Minibinder variants against N-succinylamino acid racemase

The target is N-succinylamino acid racemase.

Target sequence: MKLSGVELRRVQMPLVAPFRTSFGTQSVRELLLLRAVTPAGEGWGECVTMAGPLYSSEYNDGAEHVLRHYLIPALLAAEDITAAKVTPLLAKFKGHRMAKGALEMAVLDAELRAHERSFAAELGSVRDSVPCGVSVGIMDTIPQLLDVVGGYLDEGYVRIKLKIEPGWDVEPVRAVRERFGDDVLLQVDANTAYTLGDAPQLARLDPFGLLLIEQPLEEEDVLGHAELARRIQTPICLDESIVSARAAADAIKLGAVQIVNIKPGRVGGYLEARRVHDVCAAHGIPVWCGGMIETGLGRAANVALASLPNFTLPGDTSASDRFYKTDITEPFVLSGGHLPVPTGPGLGVAPIPELLDEVTTAKVWIGS

Starting binder: MSDDDFTPEELRELKARSLFTAARYMMDAGGDPGMIAFARRILRLTRKAFASRSPAAFVELRDYMDSL

In silico complex, binder last:
């Protein structure tokens, strides 16, 4: 199909509560949405960059610049576009995986809608629903943490993930175990906040039966993660370090990883996310789907991805109301600790125009 | 007979195996009390073993996991 143009939207959506990690606190989710237009119809993409380069080197202003001036023009110049062709057409541009992933997602949604095929069917779904974990931010006090965790367990979330940093690690984990017992699935996420010299501190987590520790060291220190794996008993999950199927394969070969958190934007799109899944499956490495505080658009696609066979641990595919009082699509509602896999064409959801316009702060058309 | 000597690598593998199995039972339970009970027992045995670091508790965990 020929790409006619792309509408690029800035949106700003208040969170239900501040969300604190080792790299900062968010109260508003600012992000980019893409609407790809073809003669056969339109498709939506979500760029999961943050306002600043805090999770990774990508951020909203940089992603918008690259999309407007390099990525979208390259696709507009192509005679025929499919989702599979996006990566090769954009390969000459270095980095910018989240921006590229958003553009691939929009093209894939348009292509699948035109063929009346769902994301789930295209990716290789084997489930009608996916089990949901929830991510719990760093809190000011232990009593506050226990109230929040207790609330999510009462809602039916099947796994708790605690954000940690130096000074907020062992004591929160101990408190959760003392209050809620040994049969809660519990894991932690450091978002690169530690160094290999912190191995003795991280080993203090060994007695607490944690499912995993996510990305304890900085993203480029894959060899450091391999050494850390020999020094602690908590299984190591990589997030930021895994930017491609090749990065996953290399980390596995080095013994740096026992679980992979797949984030489609971090790896450059849903097709590469499937390749990461397949590499991990061939090596017996479980995967789960991470979150970047997506709207219902990205949530729909992530739930579809999480329904593939090797997603054998609960993901951060939480209900819409974990982050948003009002979403831009029909909300995803938790039922029995699960979210339903969308079955409609493409994403199986679309923005509700009134709600999308209410949160849109800017839009621009890039077209021929 | 059980061997009470575990290498650090064997302990890491046992922990990962037990925790990932419990997570799979929780994911697949769909409210089934029997599957939830299996997952809970695995989690309790895992915590008992790794909190105490008792050779007997590691053997108990391994033997339970092998029986599944």
């Amino acid at each position: 199909m020929k790409l006619s143009g792309v509408e690029l939207r800035r949106v700003q959506m208040p969170l239900v509560a501040p969300f604190r990690t080792s790299f900062g606190t968010q109260s508003v989710r600012e992000l980019l949405l893409l609407r790809a237009v073809t003669p056969a119809g339109e498709g939506w993409g979500e760029c999961v960059t943050m306002a600043g380069p805090l999770y990774s080197s990508e951020y909203n202003d940089g992603a918008e610049h690259v999309l407007r001036h390099y990525l979208i023009p390259a696709l507009l110049a192509a005679e025929d576009i499919t989702a599979a062709k996006v990566t090769p057409l954009l390969a000459k541009f270095k980095g910018h995986r989240m921006a590229k992933g958003a553009l691939e997602m929009a093209v894939l949604d348009a292509e699948l809608r035109a063929h009346e095929r769902s994301f789930a069917a295209e990716l290789g779904s084997v489930r009608d629903s996916v089990p949901c974990g929830v991510s719990v931010g760093i809190m000011d006090t232990i009593p506050q943490l226990l109230d929040v965790v207790g609330g999510y367990l009462d809602e039916g979330y099947v796994r708790i993930k605690l954000k940690i940093e130096p000074g907020w690690d062992v004591e929160p984990v101990r408190a959760v175990r003392e209050r809620f017992g040994d049969d809660v699935l519990l894991q932690v996420d450091a978002n690169t906040a530690y160094t290999l010299g912190d191995a003795p501190q991280l080993a203090r987590l060994d007695p607490f039966g944690l499912l995993l520790i996510e990305q304890p060291l900085e993203e480029e220190d894959v060899l450091g993660h391999a050494e850390l794996a020999r020094r602690i008993q908590t299984p190591i999950c990589l997030d930021e370090s895994i930017v491609s199927a090749r990065a996953a394969a290399d980390a596995i070969k080095l013994g740096a990883v026992q679980i992979v958190n797949i984030k489609p934007g971090r790896v450059g799109g849903y097709l590469e996310a499937r390749r990461v899944h397949d590499v991990c499956a061939a090596h017996g490495i479980p995967v789960w789907c991470g979150g970047m505080i997506e709207t219902g658009l990205g949530r729909a696609a992530n739930v579809a991805l999480a329904s593939l066979p090797n997603f054998t641990l609960p993901g951060d595919t939480s209900a819409s109301d974990r982050f948003y009082k009002t979403d831009i699509t029909e909300p995803f509602v938790l039922s029995g600790g699960h979210l339903p896999v969308p079955t409609g064409p493409g994403l199986g959801v679309a923005p509700i125009p009134e709600l999308l316009d209410e949160v849109t702060t800017a839009k621009v058309w890039i077209g021929s | 007979m059980s061997d009470d000597d575990f290498t650090p690598e064997e302990l890491r593998e046992l922990k990962a195996r037990s925790l990932f199995t419990a997570a799979r039972y929780m994911m697949d339970a769909g409210g089934d009390p029997g599957m939830i009970a299996f997952a809970r027992r695995i989690l309790r045995l895992t915590r008992k073993a790794f909190a105490s670091r008792s050779p007997a508790a590691f053997v108990e965990l391994r033997d339970y996991m092998d029986s599944l």

All structures and changes in binding described here are computed predictions, not measurements.

The first mutant carries R40->K in helix 2 of the binder, and the modeled complex is more stable than that of the starting design. Both side chains lie against target D183 and form a salt bridge with it, while binder F20 loses contact with target L313. These contacts do not explain the gain. The mutant becomes the reference, the best design so far, on which the next substitution is made.

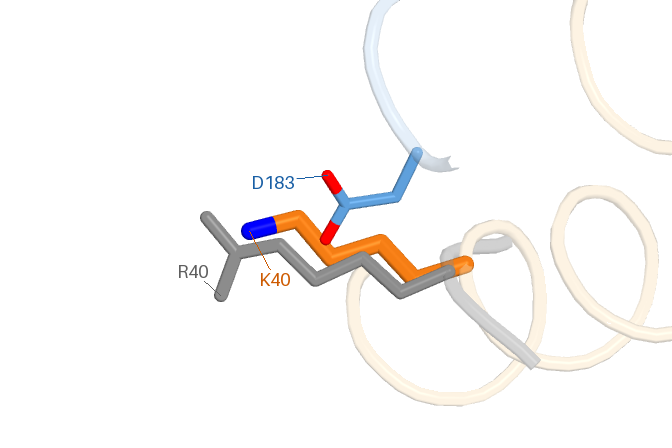
R40->K beside target D183, with the old side chain in gray, the new one in orange and target residues in blue. These views use one predicted model apiece and draw its polar contacts as dashes; a bond that most other predictions lack is treated as absent in the text.

In helix 1, K15->H is predicted to boost binding greatly. The lysine hydrogen-bonds to the backbone of target D206 and rests against Q233. Histidine bonds to the backbone of target L210 instead and touches both Q233 and P235. Nearby, binder L11 gains a backbone hydrogen bond to target Q233, and binder L19 reaches target L210. The compact ring probably lets the helix sit more snugly against these target loops. H15 joins K40 in the reference.

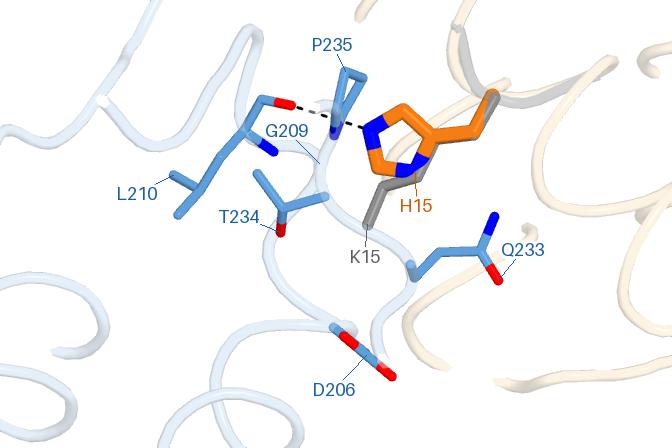
K15->H with target D206, G209, L210, Q233 and P235.

G34->E, in helix 2, seems to leave predicted affinity intact. Neither residue makes a lasting contact with the target, so the added charge presumably has nothing there to act on. The reference keeps G34.

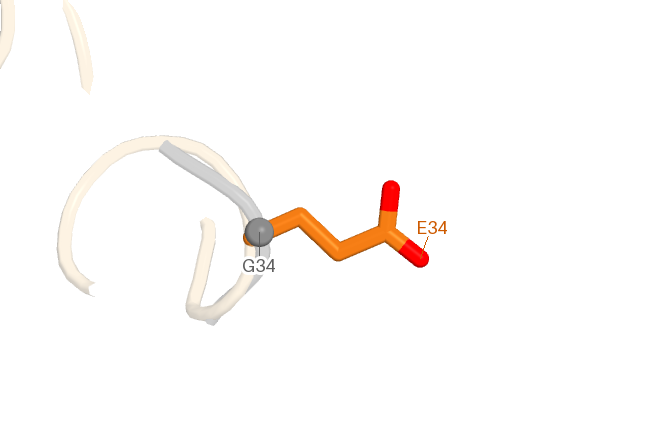
G34->E, with no target residue close enough to be drawn.

The next mutant combines S2->D, H15->K and A56->R, and their computed effect is to weaken binding sharply. Binder positions 2, in a loop, and 56, in helix 3, have no stable target contact before or after. Lysine 15 returns to the backbone of target D206, giving up L210 and P235, and the neighboring contacts that arrived with histidine disappear. A new hydrogen bond from binder R12 to the backbone of target A229 does not compensate. Since K15->H alone has a large effect, its reversal is the likely cause. None of the three is kept.

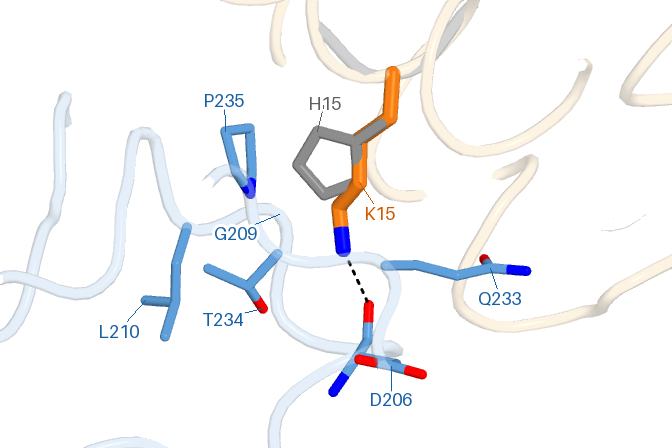
H15->K with target D206, G209, L210, Q233 and P235.

With L19->Q in helix 1, the binder is predicted to be on par with the reference. Leucine lies against target G209, L210 and L211. Glutamine still touches the two target leucines and hydrogen-bonds to the backbone of G209 and L211, while binder A23 loses contact with target L211. The new bonds may just repay the cost of taking a polar amide out of water. L19 stays.

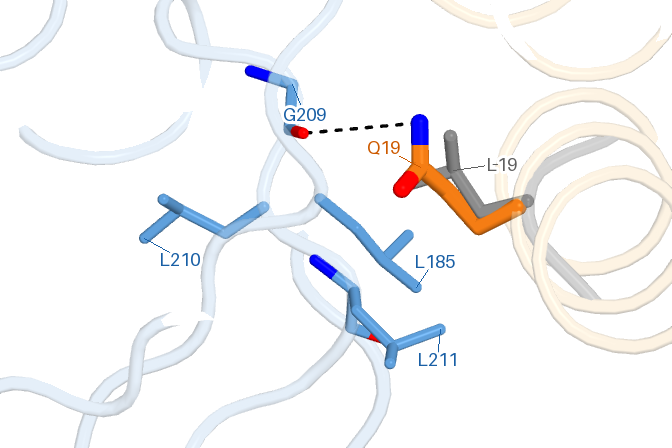
L19->Q with target L185, G209, L210 and L211.

When L43->F, R47->K and F50->I are modeled together in helix 2, the complex is strongly destabilized. Phenylalanine 43 touches target D183 and L185, as leucine does. Lysine 47 keeps the salt bridge with target D182 but lacks arginine's hydrogen bond to the backbone of P207. Isoleucine 50 meets target P207 in place of Q233, and binder L19 loses target G209 and L210. The missing arginine bond is a plausible contributor, but this mutant cannot separate the three substitutions. The reference is unchanged.

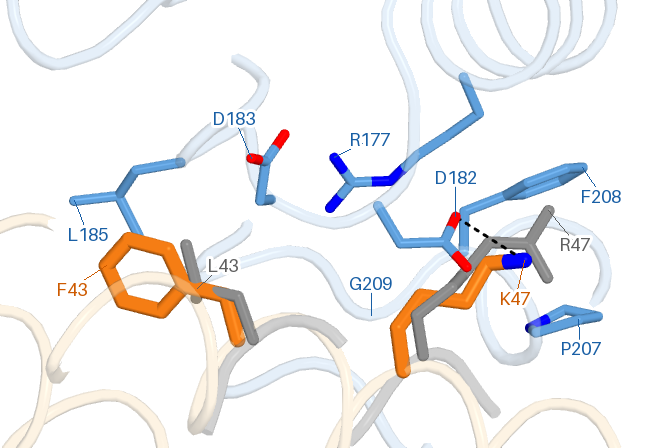
R47->K and L43->F with target R177, D182, D183, L185, P207 and F208.

In the binder's N-terminal loop, D3->P is not expected to alter binding. Neither aspartate nor proline engages the target steadily, which may be why removing the charge and stiffening the backbone matter little. The reference stays as it is.

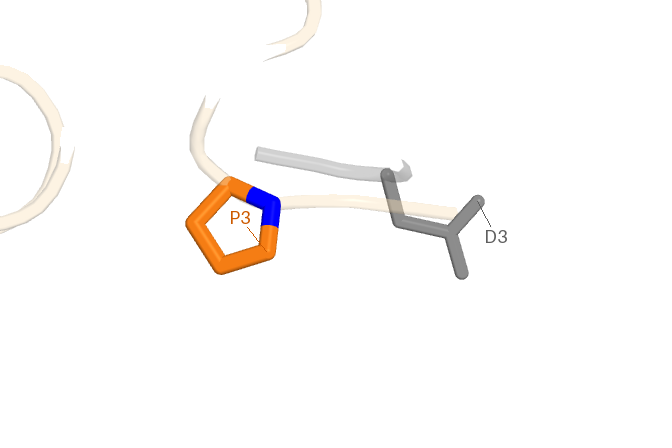
D3->P, with the old binder laid onto the new pose and no target residue close enough to be drawn.

The combination of D3->P, M26->V and F38->T seems to enhance predicted affinity. In helix 1, methionine 26 touches target L185, whereas the shorter, branched valine meets target V158, another hydrophobic partner. Binder H15 also gains contact with target G209. Binder positions 3 and 38, the latter in helix 2, make no persistent target contact. D3->P is neutral alone and M26->V is the only substitution at the interface, but an indirect effect of F38->T cannot be excluded. All three pass into the reference.

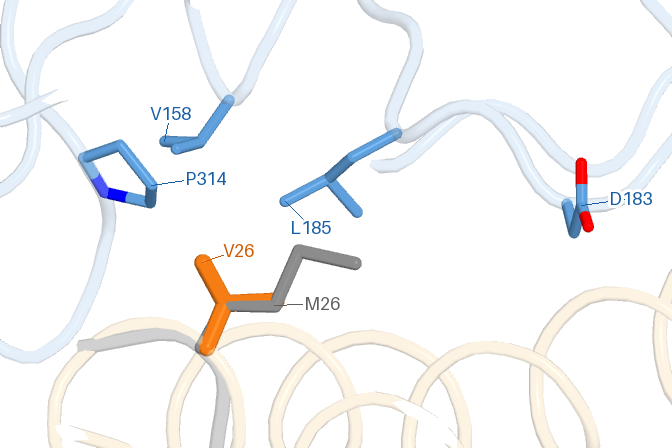
M26->V with target V158, D183, L185 and P314.

What R12->E in helix 1 does to modeled binding is weaken it greatly. Arginine hydrogen-bonds to the backbone of target R230 and lies along R230 and Q233, while glutamate only grazes target A229 and Q258. The hydrogen bonds from binder L11 to target Q233 and from binder H15 to target L210 also go, and H15 bonds to the target's Q233 backbone instead. Glutamate is shorter and cannot donate a hydrogen bond to a carbonyl, so this end of the helix probably loses an anchor. R12 stays.

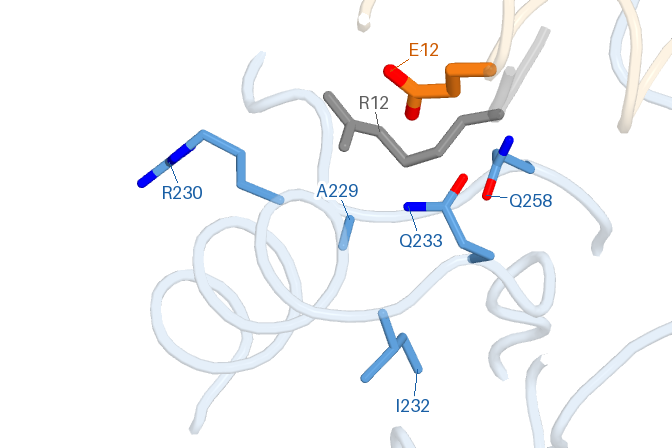
R12->E with target A229, R230, I232, Q233 and Q258.

A51->G in helix 2 gives a mutant expected to bind about as well as the reference. Alanine only brushes target P207, and glycine forms a hydrogen bond with it, main chain to main chain. Any benefit may be offset by glycine's poor fit to a helix. The substitution is not carried forward.

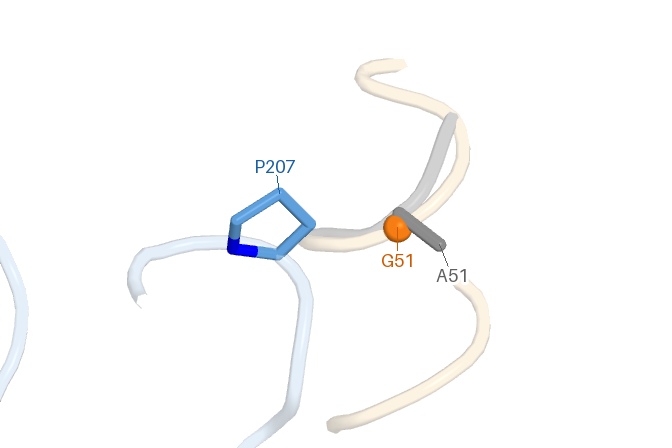
A51->G beside target P207.

When R47->D and F50->V in helix 2 are modeled with R53->Y in the following loop, the complex is heavily destabilized. Aspartate 47 puts a negative charge beside target D182, where arginine makes a salt bridge, and loses the contact with target F208 and the bond to the P207 backbone. Valine 50 trades target Q233 for P207, and tyrosine 53 gives up a marginal contact with Q233. Binder L11 and H15 lose their hydrogen bonds to the target too. Charge repulsion is a likely contributor, though it is not tested alone. The reference keeps none of these.

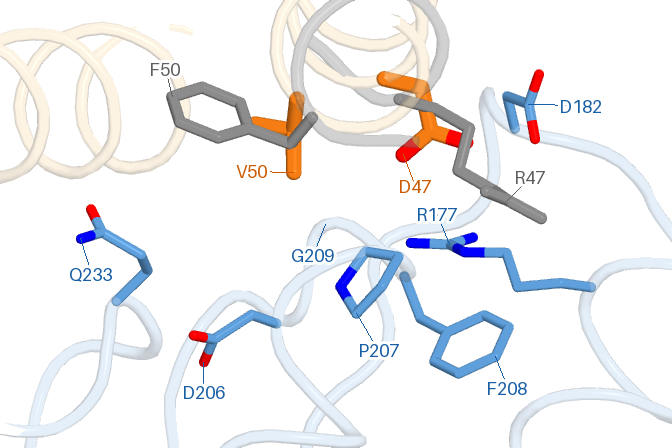
R47->D and F50->V with target R177, D182, P207, F208 and Q233.

In helix 1, A23->F is predicted to reduce binding severely. The alanine methyl group sits against target L211 and L313. The mutant cannot be placed reliably on the target, so its contacts are unknown. A reasonable inference is that an aromatic ring does not fit the space alanine occupies. A23 stays.

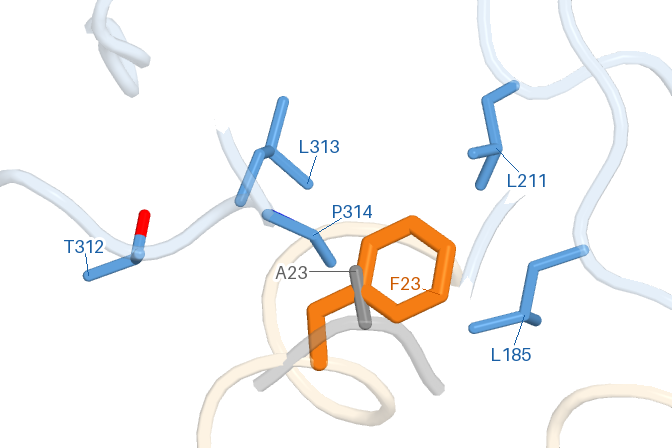
A23->F with target L185, L211, T312, L313 and P314.

F50->L, in helix 2, appears to preserve computed affinity. Leucine keeps phenylalanine's contact with target Q233 and adds P207. Elsewhere, binder A23 and V26 gain target L185, while binder R44 loses contact with target D182. An aromatic ring thus seems unnecessary here. Isoleucine and valine both miss Q233, but neither is tested alone. The reference retains F50.

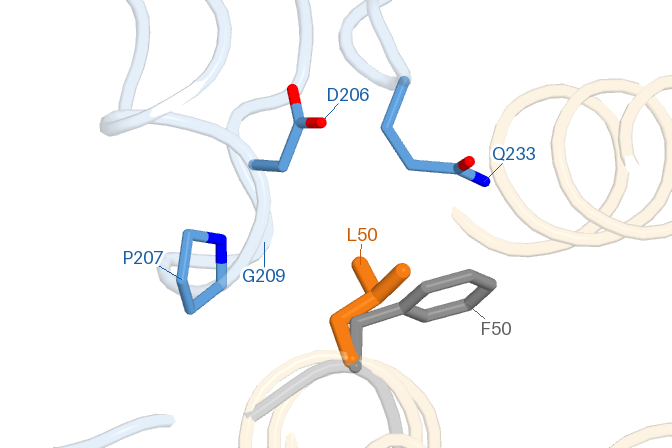
F50->L with target D206, P207, G209 and Q233.

The predicted effect of A16->V, in helix 1, is to weaken binding. Alanine is just within reach of target P235 and Q258, and valine rests directly against P235. Binder L11 and R12 both lose contacts with target Q233, although binder H15 gains a bond to its backbone. The extra bulk may nudge the helix out of position, and a beta-branched side chain is also less suited to a helix. The reference keeps A16.

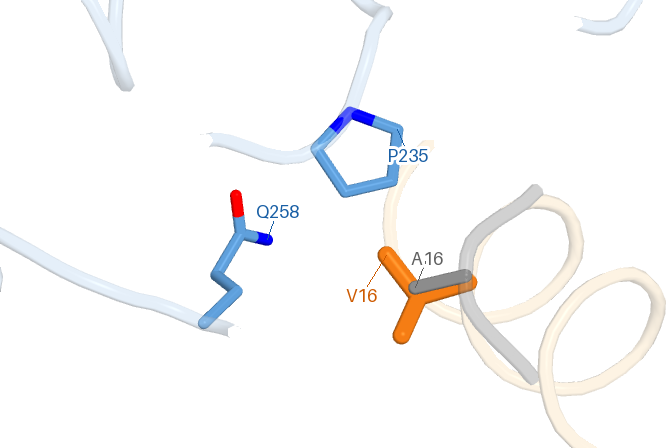
A16->V with target P235 and Q258.

The best design overall carries D3->P, K15->H, M26->V, F38->T and R40->K. It is predicted to bind far better than the starting design, and its interface is modeled with confidence.

Final binder: MSPDDFTPEELRELHARSLFTAARYVMDAGGDPGMIATAKRILRLTRKAFASRSPAAFVELRDYMDSL

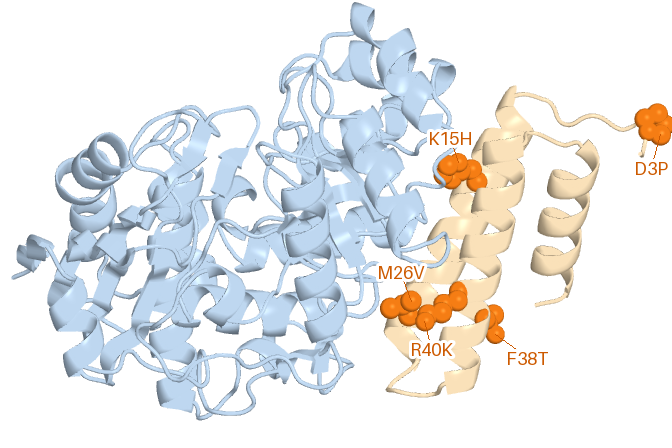
The final complex, with the target in pale blue, the binder in pale orange and the side chains that differ from the start as orange spheres.

The predictions favor a binder whose first helix hydrogen-bonds to the target backbone, with R12 reaching target R230 and H15 reaching target L210. Glutamate at 12 and lysine at 15 do much worse. Further along, the helix covers a largely hydrophobic surface: binder F20 meets target L211, P235, I259 and P286, binder V26 meets target V158, and binder M27 meets target P131 and T312 through P314. Binder D28 adds a salt bridge with target R127. The case for F20, M27 and D28 rests on modeled contacts alone. Binder position 19 accepts leucine or glutamine, while positions 16 and 23 favor alanine over the larger residues tried.

On helix 2, the predictions favor positive side chains facing the target's acidic loop, with binder K40 and R44 at target D183, and binder R47 linking target D182 to the P207 backbone. Binder L43 covers target L185, and position 50 takes phenylalanine or leucine, both of which reach target Q233. Single substitutions at binder positions 3 and 34, off the interface, make little difference. The changes to avoid are added bulk at 16 or 23, lysine in place of H15, and a negative charge at 12 or, probably, at 47.